Side-chain substitutions in a minibinder against a Microvirus nonstructural protein

A phenylalanine on a helix of the target, a nonstructural protein from Microvirus, was the landmark of this binding site. Nearby lay other hydrophobic side chains, two aspartates, a lysine and a short alanine-bearing loop. An 86-residue minibinder met this surface with its second and third helices.

Target sequence: MKCGVFSIYDSAAGVFTAPTIDVTDVSAKRSFSQAVNNAGSVMGFKPSDFSLYRVGFFDVENGSIEPCVPPVQIVSADRCMKVVIDDEV

Starting binder: SRYRRLSKRAFLRVLERLIEELEAVPERTQSEEVALKFARGTFRRVQDADEAERRAWREYFFSIISTEQPEVLGLALELVDEELNN

Predicted starting complex, target first:
Amino acid sequence: MKCGVFSIYDSAAGVFTAPTIDVTDVSAKRSFSQAVNNAGSVMGFKPSDFSLYRVGFFDVENGSIEPCVPPVQIVSADRCMKVVIDDEV
Amino acid sequence: SRYRRLSKRAFLRVLERLIEELEAVPERTQSEEVALKFARGTFRRVQDADEAERRAWREYFFSIISTEQPEVLGLALELVDEELNN
Repeated sequence: MKCGVFSIYDSAAGVFTAPTIDVTDVSAKRSFSQAVNNAGSVMGFKPSDFSLYRVGFFDVENGSIEPCVPPVQIVSADRCMKVVIDDEV
Repeated sequence: SRYRRLSKRAFLRVLERLIEELEAVPERTQSEEVALKFARGTFRRVQDADEAERRAWREYFFSIISTEQPEVLGLALELVDEELNN
């Protein structure tokens, strides 16, 4: 089984953060969306500066790592911002 | 932590001094290069930030430095202490 290796790219600083492992792109995107919307997250203040990338795969059976060259952009933080819903209606 | 006592101006001065110290290193390590890029980015973001956003950038900066660039952390904390004893 191959897990994805994911990292958040901070485009204003020009750096990728310490990577994490996740089973699927969908699962990683869900976790990223939750982090973006966490209170006090810098990604909520400057969401266009942050994007989730898959940078590789990790094989849980043999420990091999395969890079994604180039890294595959999954989603930008600005696409993950929650919309304020007017429920007066 | 002591960095949470920094005013906006004090935090900007700490970042500026850290940038100057790192720029003065003739052959920076990869970790020092990343820290320099990160300090420069944080400085730009904080300049026009309101209080809530500034506090978020301060927490982000020190969280990343402590986790990913621990060899730069000592210098950063020394600069914080100097600023607070000013």

Every structure and outcome here came from a computer model's assessment of the interface, and none was measured. Each variant was made from the parent, meaning the best design up to that point, and compared with it. Substitutions were always in the binder, and target residues are identified as such.

The first variant combined E53->D, A56->G and E68->D in helix 3, and ranked worse. D53 still lay against target F45 but lacked the salt bridge to target K46, while G56 only grazed that phenylalanine. D68 gave up the glutamate's packing on target T17 and A18 and its hydrogen bond to the latter's backbone. The shorter side chains probably lacked reach, and packing gained elsewhere did not compensate.

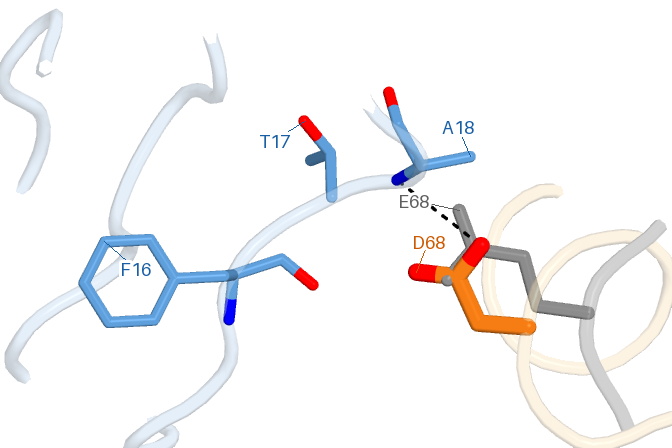
E68->D beside target F16, T17 and A18, with the old side chain gray, the new one orange and target residues blue. These views use one predicted model apiece and draw its polar contacts as dashes; the text follows the consensus of the predictions, so the two can differ.

A52->V, E53->K and A56->L, also in helix 3, left the ranking about the same, so the parent stayed. V52 made no lasting contact. K53 lost the salt bridge to target K46, but L56 reached target G40 as well as F45, and binder W57 gained packing on that ring. These gains may have offset the loss.

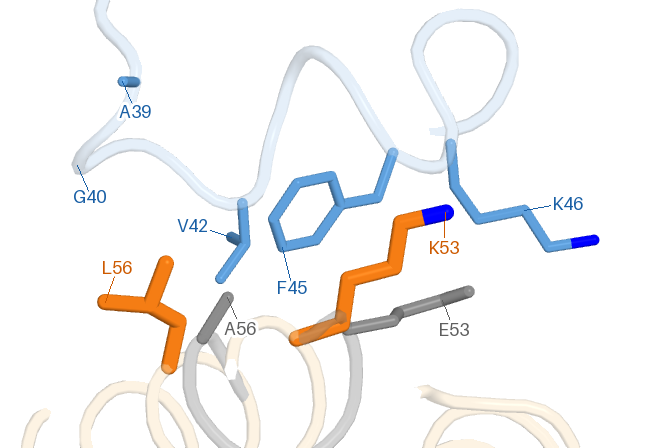
A56->L and E53->K near target G40, V42, F45 and K46.

R45->T, alone in helix 2, was expected to reduce affinity sharply. The arginine had formed salt bridges with target D10 and D49, and with threonine the binder could not be placed reliably. A short, neutral side chain presumably could neither span the aspartates nor balance their charge.

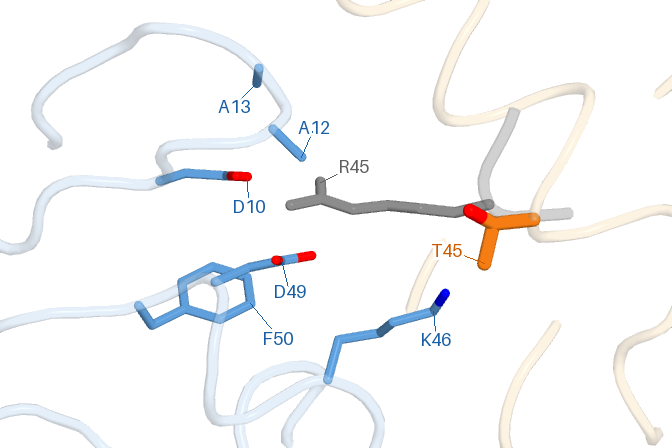
R45->T among target D10, K46, D49 and F50.

Combining R45->L with A56->M and E68->A ranked far worse. No dependable binding arrangement emerged, so the new contacts were unknown. Leucine could not pair with the target aspartates, and alanine lacked the carboxylate that had bonded to target A18, but the blame could not be divided among the substitutions.

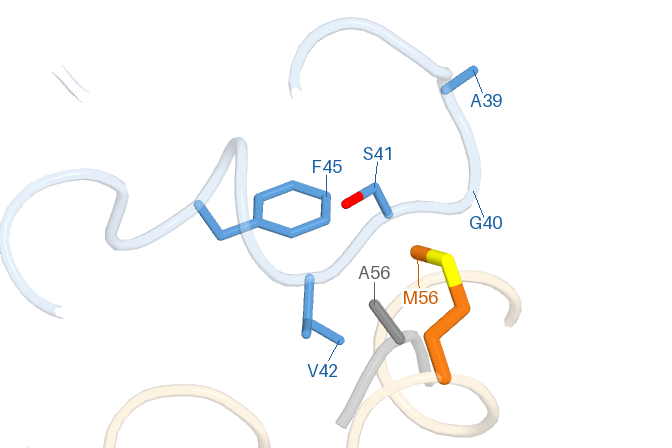
A56->M near target G40, V42 and F45.

A52->T, Y60->I and E68->P in helix 3 were expected to hurt greatly. Y60 had hydrogen-bonded to target D10 and rested on target V42 and F50, whereas the variant's placement was uncertain. Isoleucine has neither ring nor hydroxyl, and proline tends to disrupt helices, so either could have contributed.

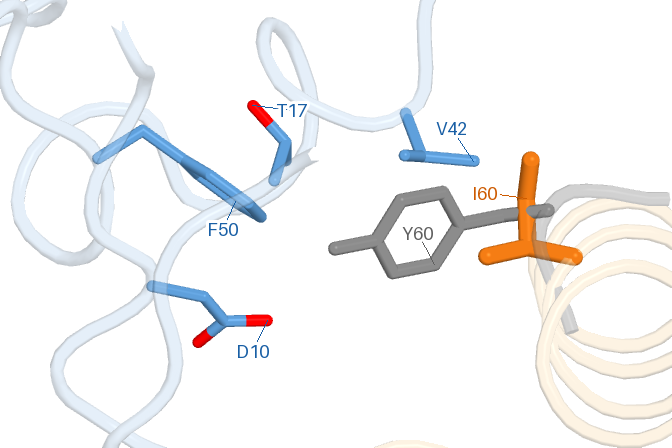
Y60->I with target D10, T17, V42 and F50.

With R45->K alone, the design ranked far worse. Although the positive charge remained, the model found no convincing complex. Charge was apparently insufficient: arginine's broad guanidinium group can donate hydrogen bonds in several directions, and probably joined target D10 and D49 in a way that lysine's single amino group could not.

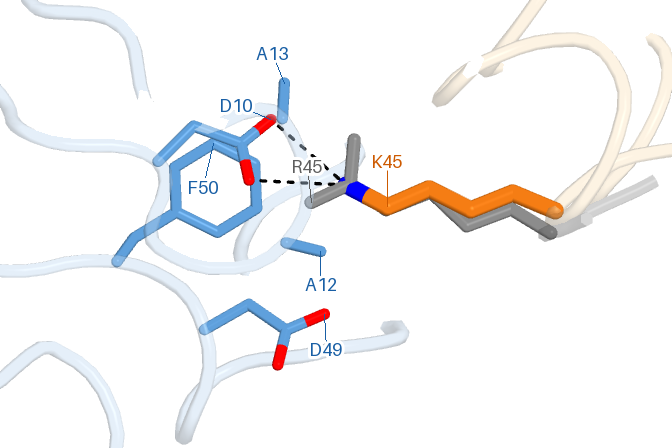
R45->K beside target D10, D49 and F50.

G41->A in helix 2 was expected to enhance affinity, and this variant became the parent. Glycine had made no consistent contact, whereas the added methyl group settled against target A12 and A13 in the short loop. It probably filled a small gap, and alanine's greater preference for helices may also have steadied the binder.

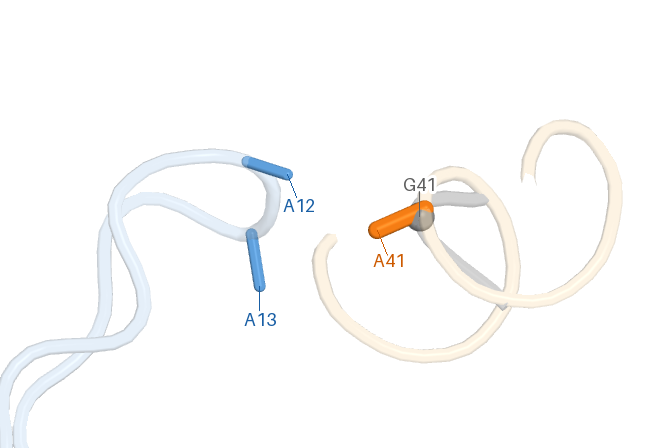
G41->A next to target A12 and A13.

On this parent, R45->F, A52->R and E68->V ranked far worse. The binder's new phenylalanine leaned on target A12 and K46 in place of the salt bridges, R52 only brushed target F45, and V68 touched target V15 instead of T17 and A18. Binder A41, E53 and W57 also lost contacts, suggesting that the disturbance spread across the interface.

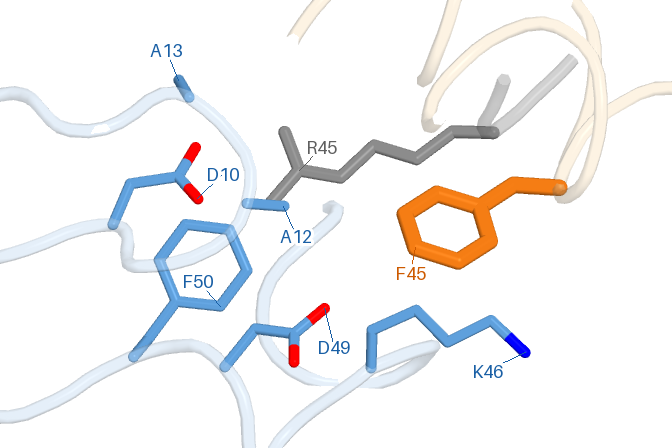
R45->F among target D10, A12, K46 and D49.

S63->N in helix 3 made no appreciable difference to the ranking and was not kept. Neither serine nor asparagine engaged the target steadily, which probably explained why this polar exchange was tolerated.

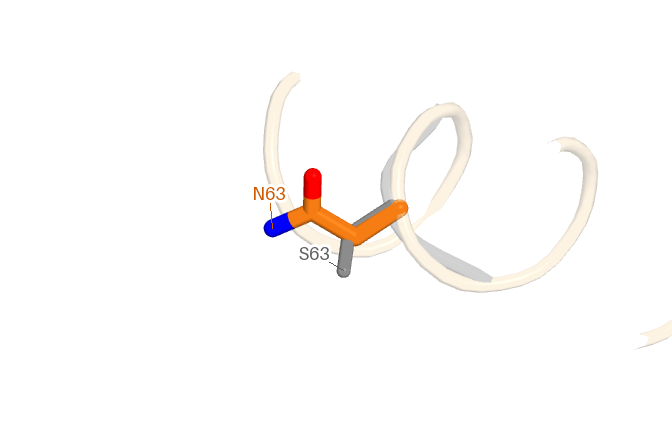
S63->N, with no target residue close enough to be drawn.

R45->L, now by itself, was expected to reduce affinity greatly. Leucine offered nothing to replace the salt bridges to target D10 and D49, and the binder's position again became unreliable. This substitution was thus damaging without its earlier companions, even with A41 present.

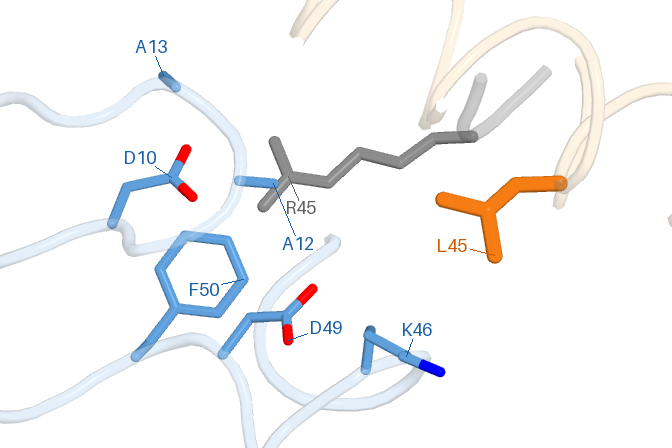
R45->L near target D10, K46, D49 and F50.

The variant carrying S7->T, F38->R and A52->K ranked better, and all three substitutions joined A41 in the parent. In helix 2, F38 had by then only skimmed target D10 and A13, whereas R38 packed against target V15. In helix 3, K52 lay on target F45, which alanine had scarcely reached. Arginine and lysine have long hydrocarbon stems that can cover hydrophobic groups while their charged tips stay in water, which may have helped here. T7, in a loop, made no steady contact. Elsewhere, binder R45 gained packing on target F50, while Y60 lost its contacts with target D10 and F50. No single substitution could be credited.

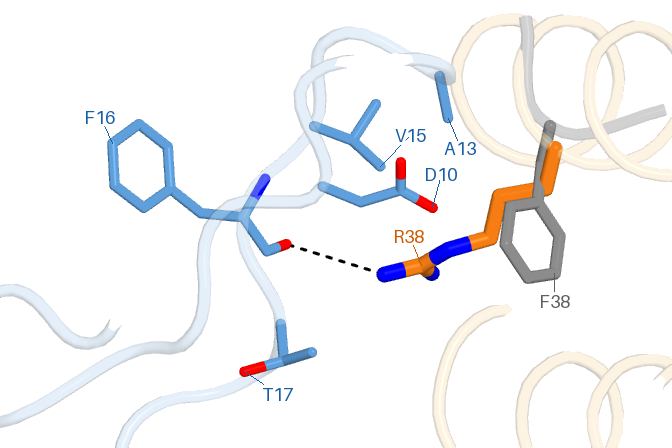
F38->R beside target D10, A13 and V15.

E53->F in helix 3 was expected to hurt. The new ring touched target F45, as glutamate had, but the salt bridge to target K46 disappeared, along with the packing of binder R45 on target F50. The charge pair seemed useful, though the earlier neutral variant containing K53 suggested that its loss could be offset.

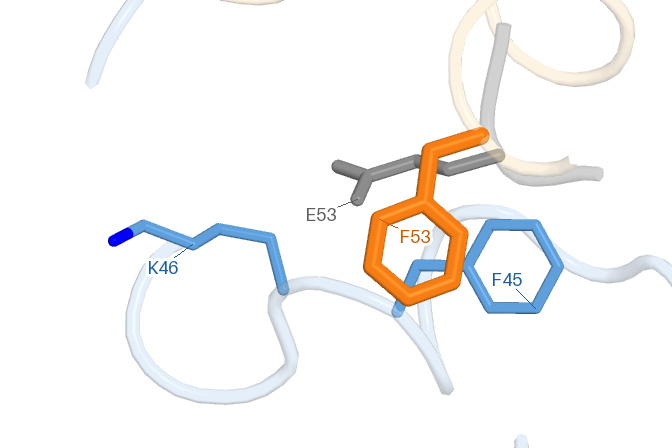
E53->F with target F45 and K46.

Enlarging the helix 2 alanine through A41->L ranked far worse. Leucine contacted target A12 and A13, where alanine in this parent touched only A13. However, binder K37 and R38 came off target V15, and R44 lost its hydrogen bond to the backbone of target A12. A space that suited a methyl group was probably too tight for leucine, which may have propped the helix away from the target.

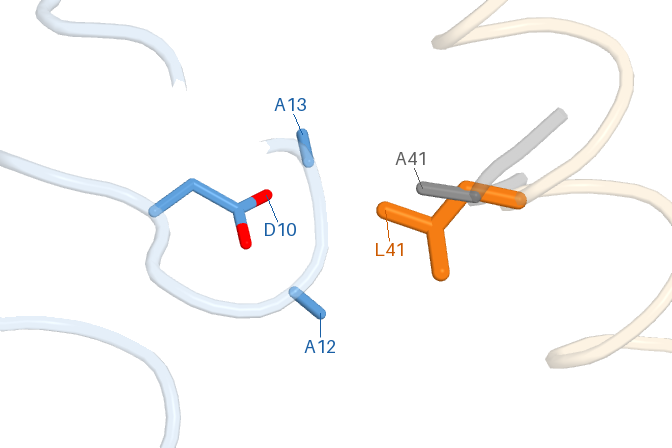
A41->L next to target D10, A12 and A13.

Together, E53->V, A56->S and E68->D were expected to reduce affinity substantially. The parent's residues had engaged target F45, K46, T17 and A18, but the variant gave no trustworthy structure for comparison. It resembled the first variant in shortening both glutamates and replacing A56 with a poorer helix former, although the individual effects remained unresolved.

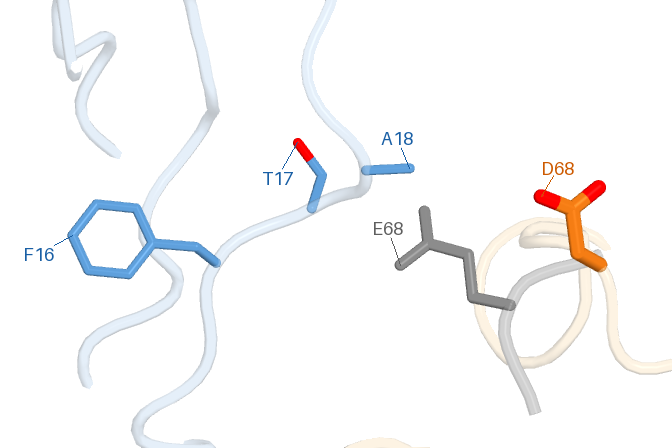
E68->D near target F16, T17 and A18.

After R44->Q in helix 2, predicted affinity was essentially unchanged, and the parent was retained. Arginine had hydrogen-bonded to the backbone of target A12, while glutamine found no stable partner. That bond apparently added little, perhaps because water could satisfy the same backbone group.

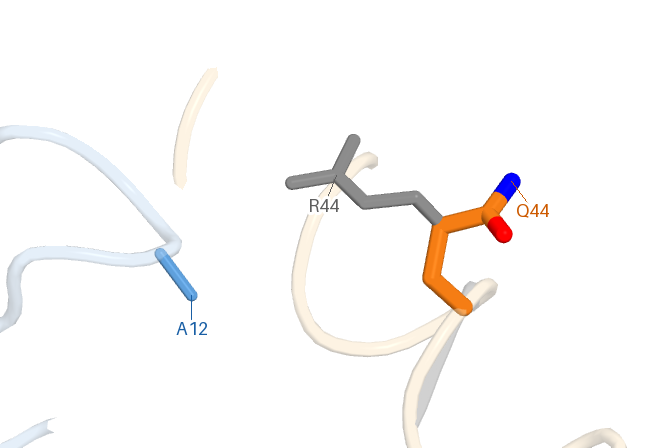
R44->Q beside target A12.

V34->T and K37->L in helix 2, with Y60->L in helix 3, ranked far worse. In the parent, V34 and K37 covered target V15, and Y60 rested on target V42. The variant could not be positioned with confidence. Both variants that replaced Y60 fared badly, hinting that its ring mattered, but each carried other substitutions.

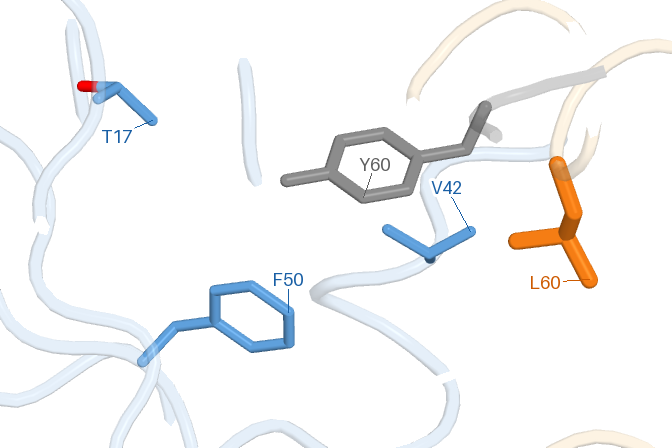
Y60->L, with the variant laid onto the parent's pose, near target T17, V42 and F50.

R44->W, R45->H and E53->A were expected to hurt severely. W44 held no steady contact, and A53 stayed on target F45 without the salt bridge to target K46. H45 packed against target A12 and K46 and hydrogen-bonded to target D49, but formed no salt bridge. Shorter and mostly uncharged, histidine was probably a poor stand-in for arginine, although its effect was not isolated.

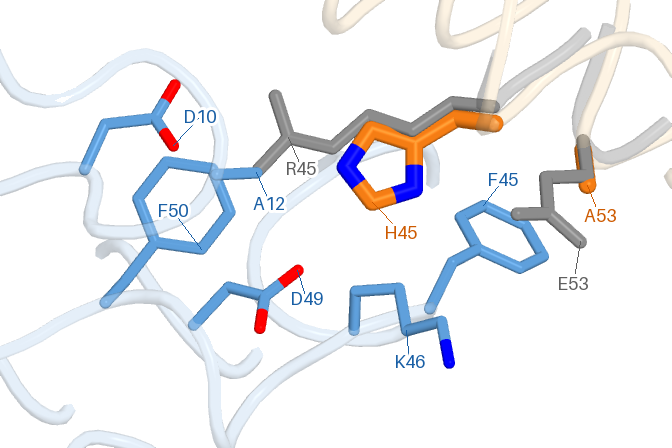
R45->H and E53->A among target D10, A12, F45, K46 and D49.

The best design overall carried S7->T, F38->R, G41->A and A52->K. It ranked far better than the starting binder, and its interface was predicted with confidence.

Final binder: SRYRRLTKRAFLRVLERLIEELEAVPERTQSEEVALKRARATFRRVQDADEKERRAWREYFFSIISTEQPEVLGLALELVDEELNN

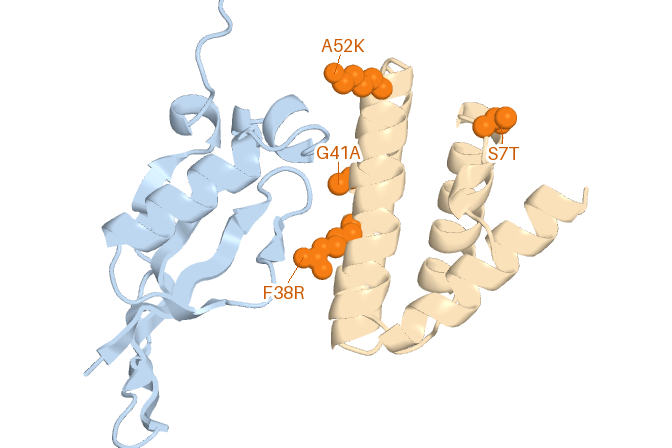
The whole final complex, with the target pale blue, the binder pale orange and side chains that differ from the start as orange spheres.

Above all, the predictions favored arginine at binder position 45, paired with target D10 and D49. Every variant that replaced it ranked far worse, even with lysine. At position 41 they favored alanine, over both glycine and leucine, against the target loop at A12 and A13. Binder V34, K37 and R38 covered target V15, while K52, E53 and A56 gathered around target F45, with glutamate at 53 also pairing with target K46. Aromatic W57 and Y60 over target V42, and E68 reaching the backbone of target A18, completed the favored arrangement, though none of these three was tested alone. Positions 44 and 63 tolerated the polar replacements tried. The predictions argued against losing R45, adding bulk beyond alanine at 41 or placing phenylalanine at 53, and more tentatively against shortening E68 or removing the ring of Y60.